Mutating a nanobody against a Burkholderiaceae sugar ABC transporter ATPase

Target, a sugar ABC transporter ATPase from Burkholderiaceae: MKAFSLATAVIALSITLTGCGSAQQSGTSARASDAPMVFSSARSPRSIANCLSSRLTGVDRRMGAGYTELGLGRSANGYAWLVTLKPSAVGSNVTVEKVIDNDSVSEPELRFAIARCTT

Starting nanobody, numbered sequentially along the chain: EVQLVESGGGLVQAGGSLRLFCAASGFLVSFRNMAWLRQAPGKRREWVADIKFDGSTNYADSVKDRFTISRDNAKNTVSLQMNSLKPEDTAIYFCARILRISPGGPPPSGPGSYYWGQGTQVTVSS

Modelled complex:
């Protein structure tokens, strides 16, 4: 009885019908790559926003109802990243989302700036 | 999780008006490129209007001067005001987030270009 090694090759082919036996390509399910990065900081939203604006390019700031939004890496088609800063009891909750892949601010550059601006 | 929920569809006579609403959750509509798409019976889904990250708006020729897209960042909503409705406007209308951008052009229509909601039916009777 030898069903499983040939089924592995066929399973790779059959994955295209429903995905790779996972939720890949199956819609808008929340995956780790689509989930926002979340941080907590003792620094105020204003302090973090000023720090990020000084370290990164193409930064625009908007005030929402009870939060600060930063668009980072502005290009003709939008921002590469969005940072949302909400006040918290300890300082700020920071949420970071990839918006458009435009190569203006790399993920390593962003993560370094966030680390410097939240500590 | 990311969700887009459309509302405000219904039956209206030709020449009438409707306002569609889109409530977003799991992401902010601010700084995003958002769109309305529609699908008439037996037709492909087509782009209707968009509001870009900078607030600029664009419209399909068939709806220009009759439809107005807007965004309310505080409520995290996008709206479509539809005036002077025609029977040809009968479709399911979808709120969408634009996932890929073609520089200087209309949004692409290929797979993975949009994330859209469930839609709301608009029916325009003559």

All structures and binding effects described here were computed rather than measured.

Step 1. Predicted affinity came back essentially flat for p.Tyr115Thr, so the starting design remained the baseline. In CDR3, Tyr115 had only grazed target Thr28, and the smaller threonine made no lasting contact. The pose shifted, bringing binder Phe53 against target Arg74 and binder Arg100 into a salt bridge with target Asp34, without net benefit.

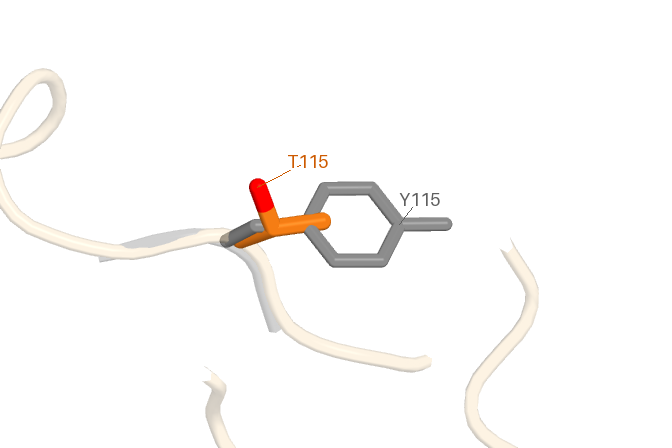
Close-up of p.Tyr115Thr, old binder overlaid on the new pose, with the old side chain gray, the new orange and no target residue (otherwise blue) near enough to draw. These views use one predicted model apiece and draw its polar contacts as dashes; a bond that most other predictions lack is treated as absent in the text.

Step 2. Relative to the baseline, p.Leu28Ser, p.Phe31Arg and p.Ser102Thr made the nanobody a far poorer predicted binder and were discarded. No reliable pose emerged. In CDR1, Leu28 had rested on target Tyr67 and Glu69, while Phe31 had covered a patch including target Arg62, Tyr79 and Leu82. Losing two hydrophobic side chains and placing a positive charge near that arginine probably both hurt.

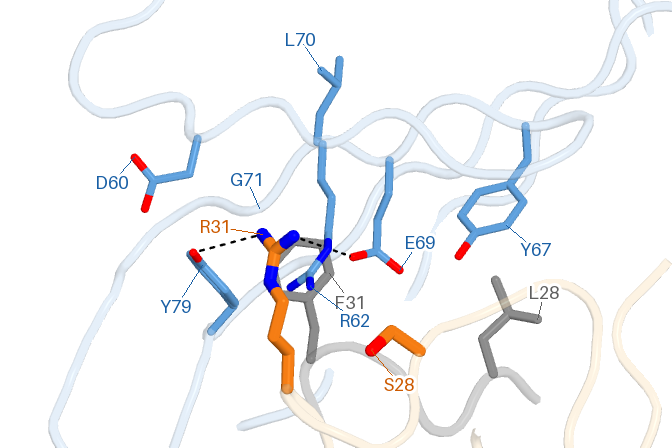
Mutations p.Phe31Arg and p.Leu28Ser, with target Arg62, Tyr67, Glu69 and Tyr79.

Step 3. With p.Phe27Asn in place, the binder was predicted to underperform the baseline, which was retained. The variant could not be placed with confidence, although binder Phe27 had made no stable target contact. Contacts therefore did not explain the loss; the ring may have supported the shape of CDR1.

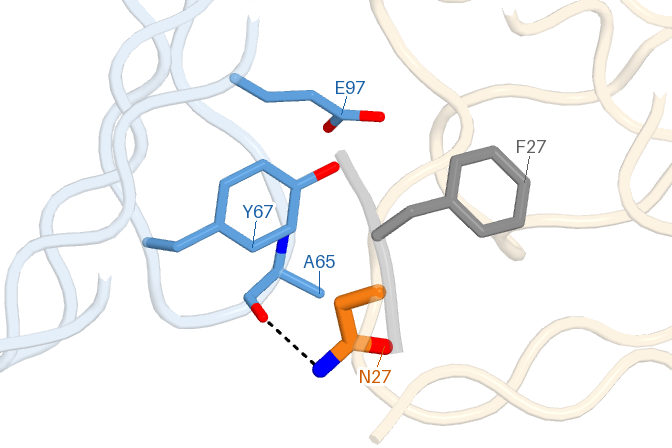
Mutation p.Phe27Asn, with target Ala65, Tyr67 and Glu97.

Step 4. Predicted affinity rose sharply for p.Leu28Pro, and this variant became the baseline. Proline kept leucine's contacts with target Tyr67 and Glu69 and added Thr84. As the pose moved, binder Phe53 met target Arg74 and binder Leu99 met target Arg31, while binder Ser30 lost its hydrogen bond to target Arg62. Proline restricts the backbone, and its compact ring may have seated CDR1 more snugly against the target's strands.

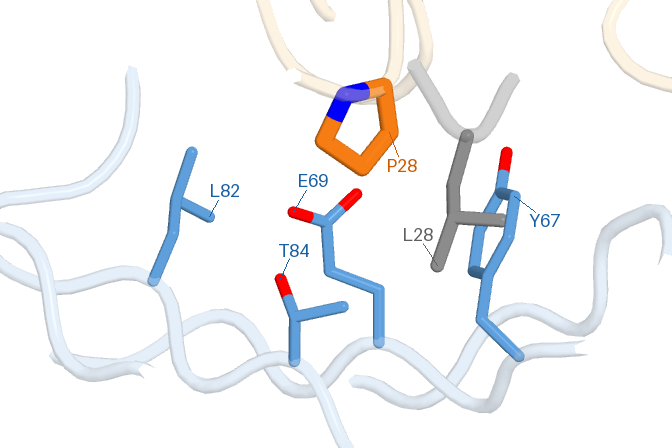
Mutation p.Leu28Pro, with target Tyr67, Glu69, Leu82 and Thr84.

Step 5. Compared with the baseline, p.Pro28Met, p.Arg97Asn and p.Tyr115Ser gave a poorer predicted binder and were dropped. In a shifted pose, Met28 lay against target Arg62 and Gly64 instead of Tyr67 and Thr84. Neutral Asn97 lost the salt bridge to target Glu97, and Ser115 barely reached the target's Gly27–Ser29 stretch, where tyrosine had packed and hydrogen-bonded. Any of these losses could have contributed.

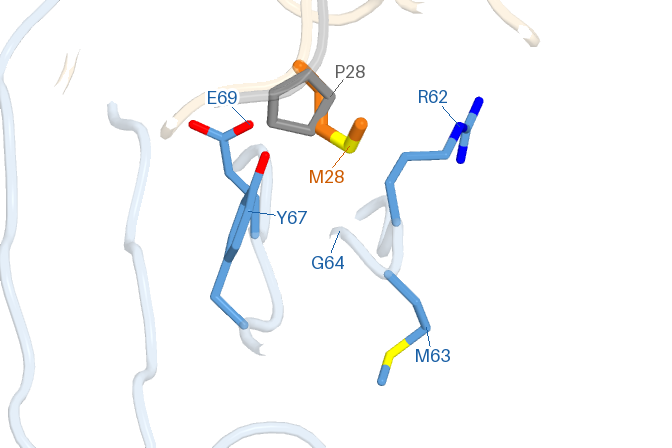
Mutation p.Pro28Met, old binder overlaid on the new pose, with target Arg62, Gly64, Tyr67 and Glu69.

Step 6. With p.Arg97Ser, p.Leu99Ile and p.Ile101Val in place, modelled binding fell short of the baseline, which stood. The salt bridge to target Glu97 disappeared again. Binder Leu99 and Ile101 had leaned on target Arg31 and Asn77, respectively, whereas their replacements only skimmed the surface. New contacts elsewhere in the altered pose apparently failed to compensate for a looser CDR3.

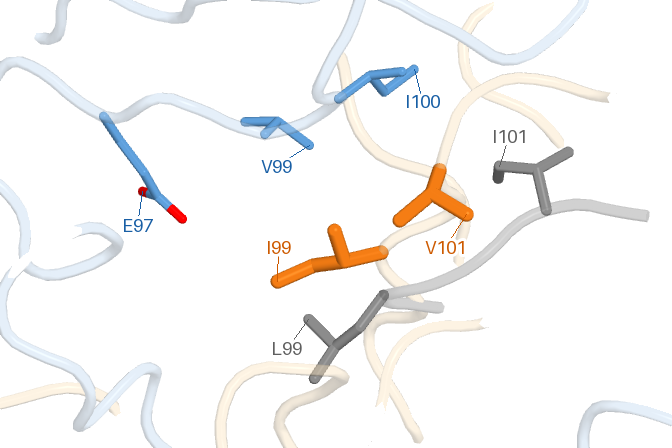
Mutations p.Leu99Ile and p.Ile101Val, old binder overlaid on the new pose, with target Glu97, Val99 and Ile100.

Step 7. Computed affinity went up for p.Val29Ile, p.Phe31Leu and p.Gly112Ala, and all three entered the baseline. Leu31 covered less than phenylalanine but still contacted target Arg62, Glu69, Tyr79 and Leu82. Binder Ile29 made no lasting contact, and Ala112 only brushed the target. The pose adjusted so that the binder's Gly26 backbone hydrogen-bonded to target Tyr67, while binder Ile101 paired backbones with target Val99 and packed against target Ile100. These additions may have explained the gain, though no single mutation could be credited.

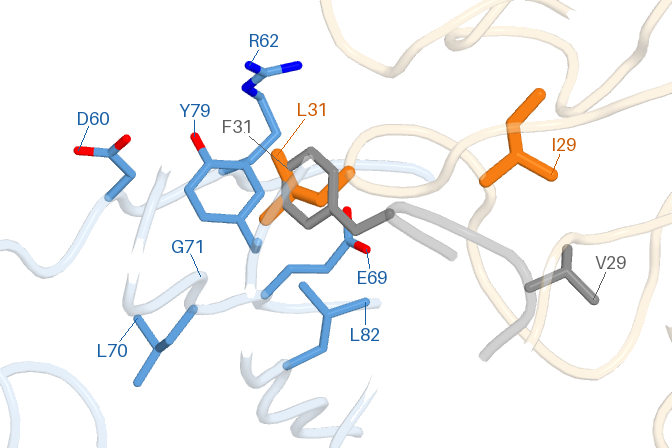
Mutations p.Phe31Leu and p.Val29Ile, with target Arg62, Glu69, Tyr79 and Leu82.

Step 8. Relative to the baseline, p.Pro28Phe, p.Leu31Val and p.Arg32His produced a much weaker predicted binder and were rejected. No dependable pose was found. Binder Arg32 had lain against target Leu82 and formed a salt bridge with target Glu97, which a shorter, mostly neutral histidine was unlikely to preserve. Extra bulk at binder position 28 and reduced reach at 31 may also have spoiled the fit.

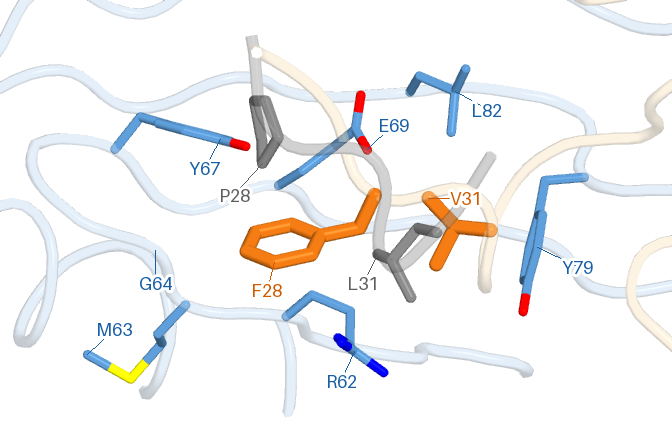
Mutations p.Leu31Val and p.Pro28Phe, with target Arg62, Tyr67, Glu69, Tyr79 and Leu82.

Step 9. Carrying p.Pro28Gln, p.Ser30Thr and p.Tyr115Asn, the binder was predicted to trail far behind the baseline and was set aside. Gln28 exchanged proline's packing for hydrogen bonds to target Arg62 and Glu69. Thr30 rested on target Arg62 but lost serine's hydrogen bond to target Glu69, and Asn115 held no contact. The shift also broke the bond between binder Gly26 and target Tyr67. The new polar contacts seemed a poor substitute for the earlier CDR1 fit.

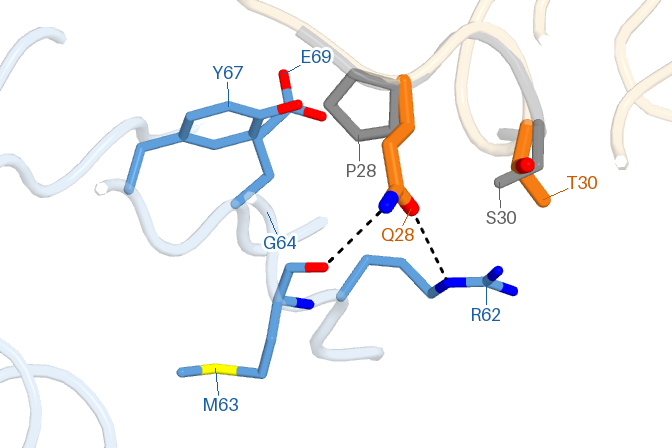
Mutations p.Pro28Gln and p.Ser30Thr, old binder overlaid on the new pose, with target Arg62, Tyr67 and Glu69.

Step 10. Predicted affinity dropped steeply for p.Ser30Lys, p.Leu31Ala and p.Pro103Asn, leaving the baseline unchanged. The pose was too uncertain to interpret. Alanine was probably too small to replace binder Leu31 against target Tyr79 and Leu82, and lysine may have been too long for serine's place beside target Glu69, despite its complementary charge.

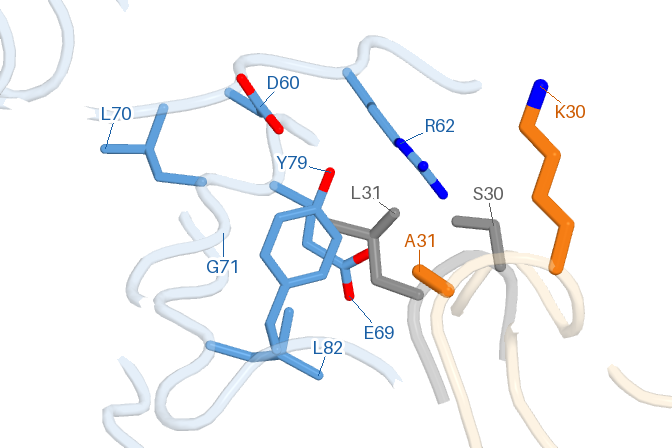
Mutations p.Leu31Ala and p.Ser30Lys, with target Arg62, Glu69, Tyr79 and Leu82.

Step 11. Against the baseline, p.Gly26Leu, p.Lys52Leu and p.Tyr115Ser made a far poorer predicted binder and were not kept. None of the new residues held a target contact. Binder Lys52 and Tyr115 had been marginal, but Gly26 had supplied a backbone hydrogen bond to target Tyr67. Hydrogen bonds to target Glu69 and Val99 also vanished as the pose moved. Glycine may have allowed a backbone shape that larger residues disfavor.

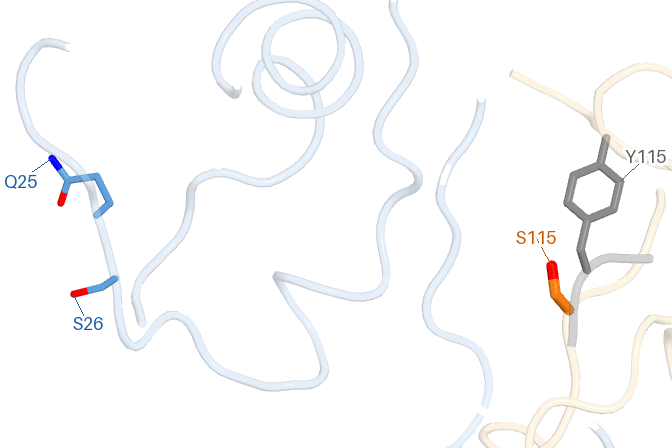
Mutation p.Tyr115Ser, with target Gln25 and Ser26.

Step 12. With p.Arg32Trp, p.Pro106Asn and p.Ala112Phe in place, the binder was predicted to underperform the baseline badly and was discarded. It had no credible pose. Tryptophan could not reproduce the salt bridge from binder Arg32 to target Glu97, and phenylalanine may have crowded target Ser29 and Ala30, which alanine had just reached.

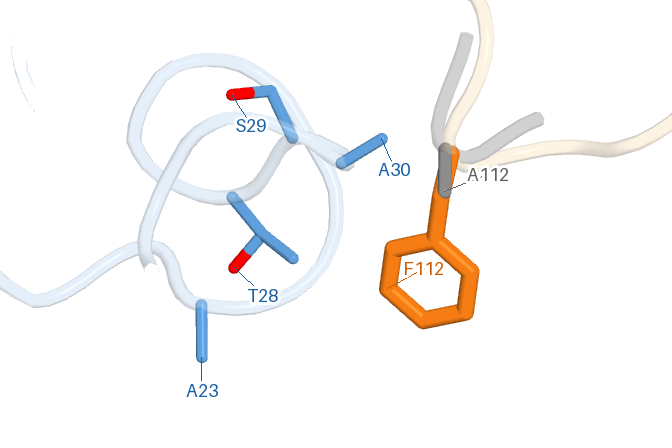
Mutation p.Ala112Phe, variant overlaid on the earlier pose, with target Thr28, Ser29 and Ala30.

Step 13. Modelled affinity was far down for p.Gly26Leu, p.Arg32His and p.Ala112Leu, so the baseline held. Again the complex could not be modelled reliably. The variant lacked both the glycine that bonded to target Tyr67 and an arginine that paired with target Glu97. Both had been replaced in earlier unfavorable combinations, which suggested their importance without isolating either.

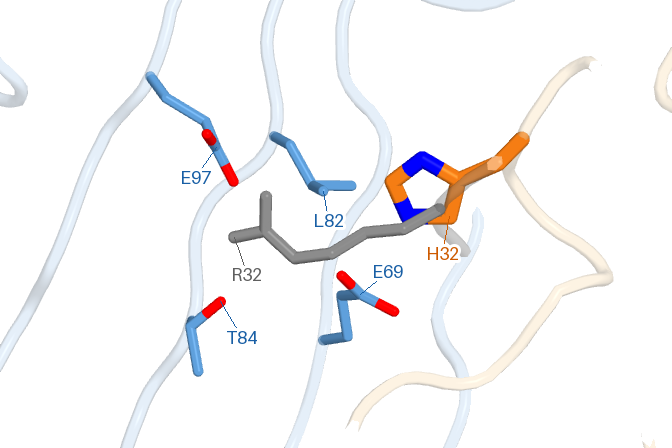
Mutation p.Arg32His, with target Glu69, Leu82, Thr84 and Glu97.

Step 14. Relative to the baseline, p.Gly26Trp, p.Leu99Ser and p.Ile101Trp yielded a much poorer predicted binder and were dropped. Trp26 lost the backbone bond to target Tyr67, and Ser99 gave up packing against target Ser29. Trp101 merely grazed target Val99, with which isoleucine had paired backbones. Binder Arg100 took over that pairing in the shifted pose, suggesting that the bulky rings displaced the loops.

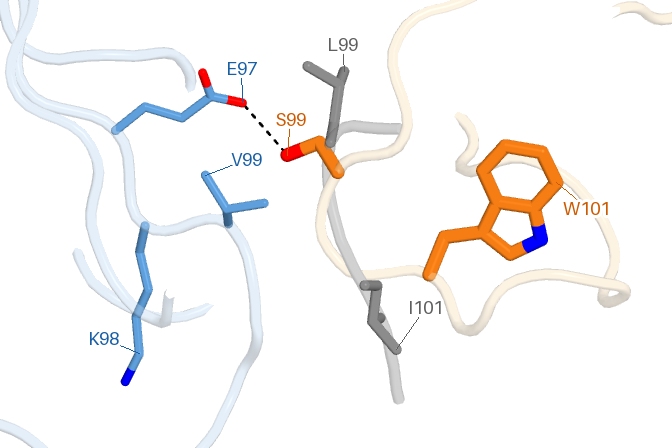
Mutations p.Ile101Trp and p.Leu99Ser, old binder overlaid on the new pose, with target Glu97, Lys98 and Val99.

Step 15. With p.Asp54Asn, p.Ser102Pro and p.Gly110Pro in place, the binder was predicted to outperform the baseline and replaced it. None of the old residues had made stable contact. Asn54 and Pro102 only brushed target Ala76 and Asp101, respectively, and Pro110 held no contact. The benefit was probably indirect: the pose shifted, binder Arg100 packed against target Lys98 and hydrogen-bonded to its backbone, and binder Ile92 met target Gln24. The prolines may have stiffened CDR3, although removing the binder's Asp54 charge could also have helped.

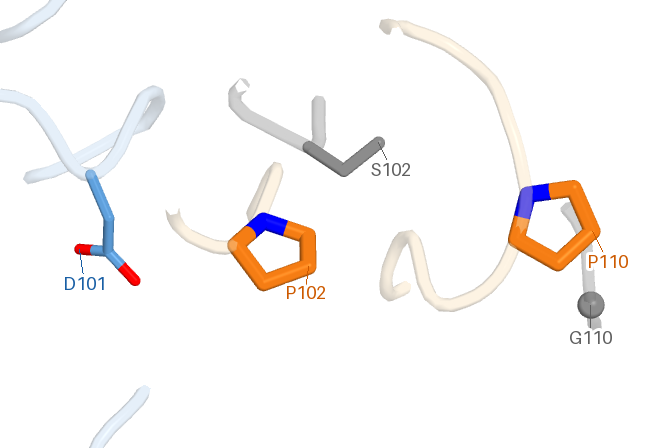
Mutations p.Ser102Pro and p.Gly110Pro, with target Asp101.

Step 16. Predicted affinity fell sharply for p.Pro28Tyr, p.Arg100Asp and p.Pro107His, and the baseline was retained. Binder Arg100 had formed salt bridges with target Asp34 and Asp101; aspartate, probably repelled by both, made no lasting contact. Tyr28 kept target Tyr67 and Thr84 but lost Glu69, and the backbones of binder Gly26 and Phe27 let go of target Tyr67. Binder position 107 had no stable contact before or after.

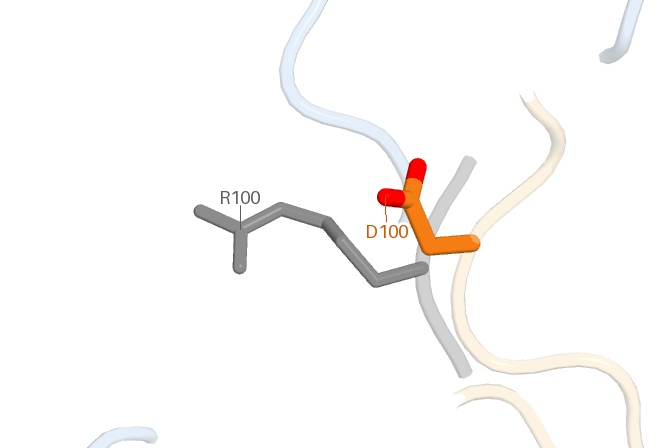
Mutation p.Arg100Asp, old binder overlaid on the new pose, with no target residue near enough to draw.

The best design came from step 15 and was predicted to bind far better than the starting nanobody. It carried p.Leu28Pro, p.Val29Ile, p.Phe31Leu, p.Asp54Asn, p.Ser102Pro, p.Gly110Pro and p.Gly112Ala.

Final sequence: EVQLVESGGGLVQAGGSLRLFCAASGFPISLRNMAWLRQAPGKRREWVADIKFNGSTNYADSVKDRFTISRDNAKNTVSLQMNSLKPEDTAIYFCARILRIPPGGPPPSPPASYYWGQGTQVTVSS

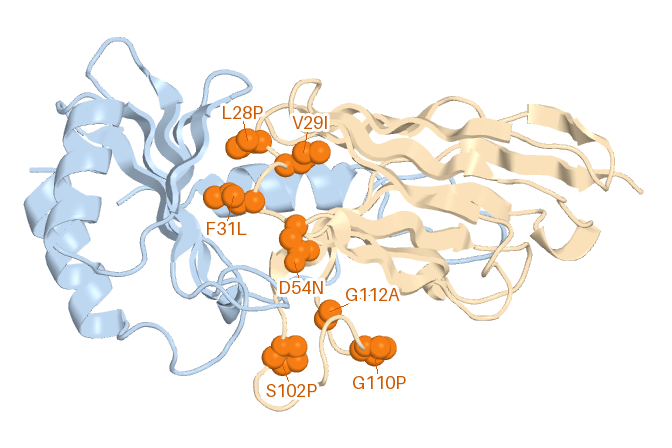
The final complex, with the target pale blue, the binder pale orange and side chains that differ from the start as orange spheres.

The predictions favored a compact CDR1 fitted against the target's strands. Binder Pro28, the only improvement isolated by a single mutation, packed against target Tyr67, Glu69 and Thr84. Around it, the preferred binder had Gly26 and Phe27 bonding through their backbones to target Tyr67, a small hydroxyl side chain at 30 for target Glu69, and a substantial hydrophobic residue such as leucine at 31 for target Tyr79 and Leu82.

The predictions also favored positive charges facing the target's acidic residues: binder Arg32 and Arg97 for target Glu97, and binder Arg100 for target Asp34 and Asp101. Binder Ile101 added backbone pairing and aliphatic packing along target Val99–Asp101. Binder Phe53 and Trp116, never mutated, laid aromatic rings on target loops.

Changes to avoid, judged mostly from combined mutations, were removing those arginines, replacing Pro28, adding bulk at binder positions 26, 101 or 112, making position 27 polar, and making position 31 small or charged.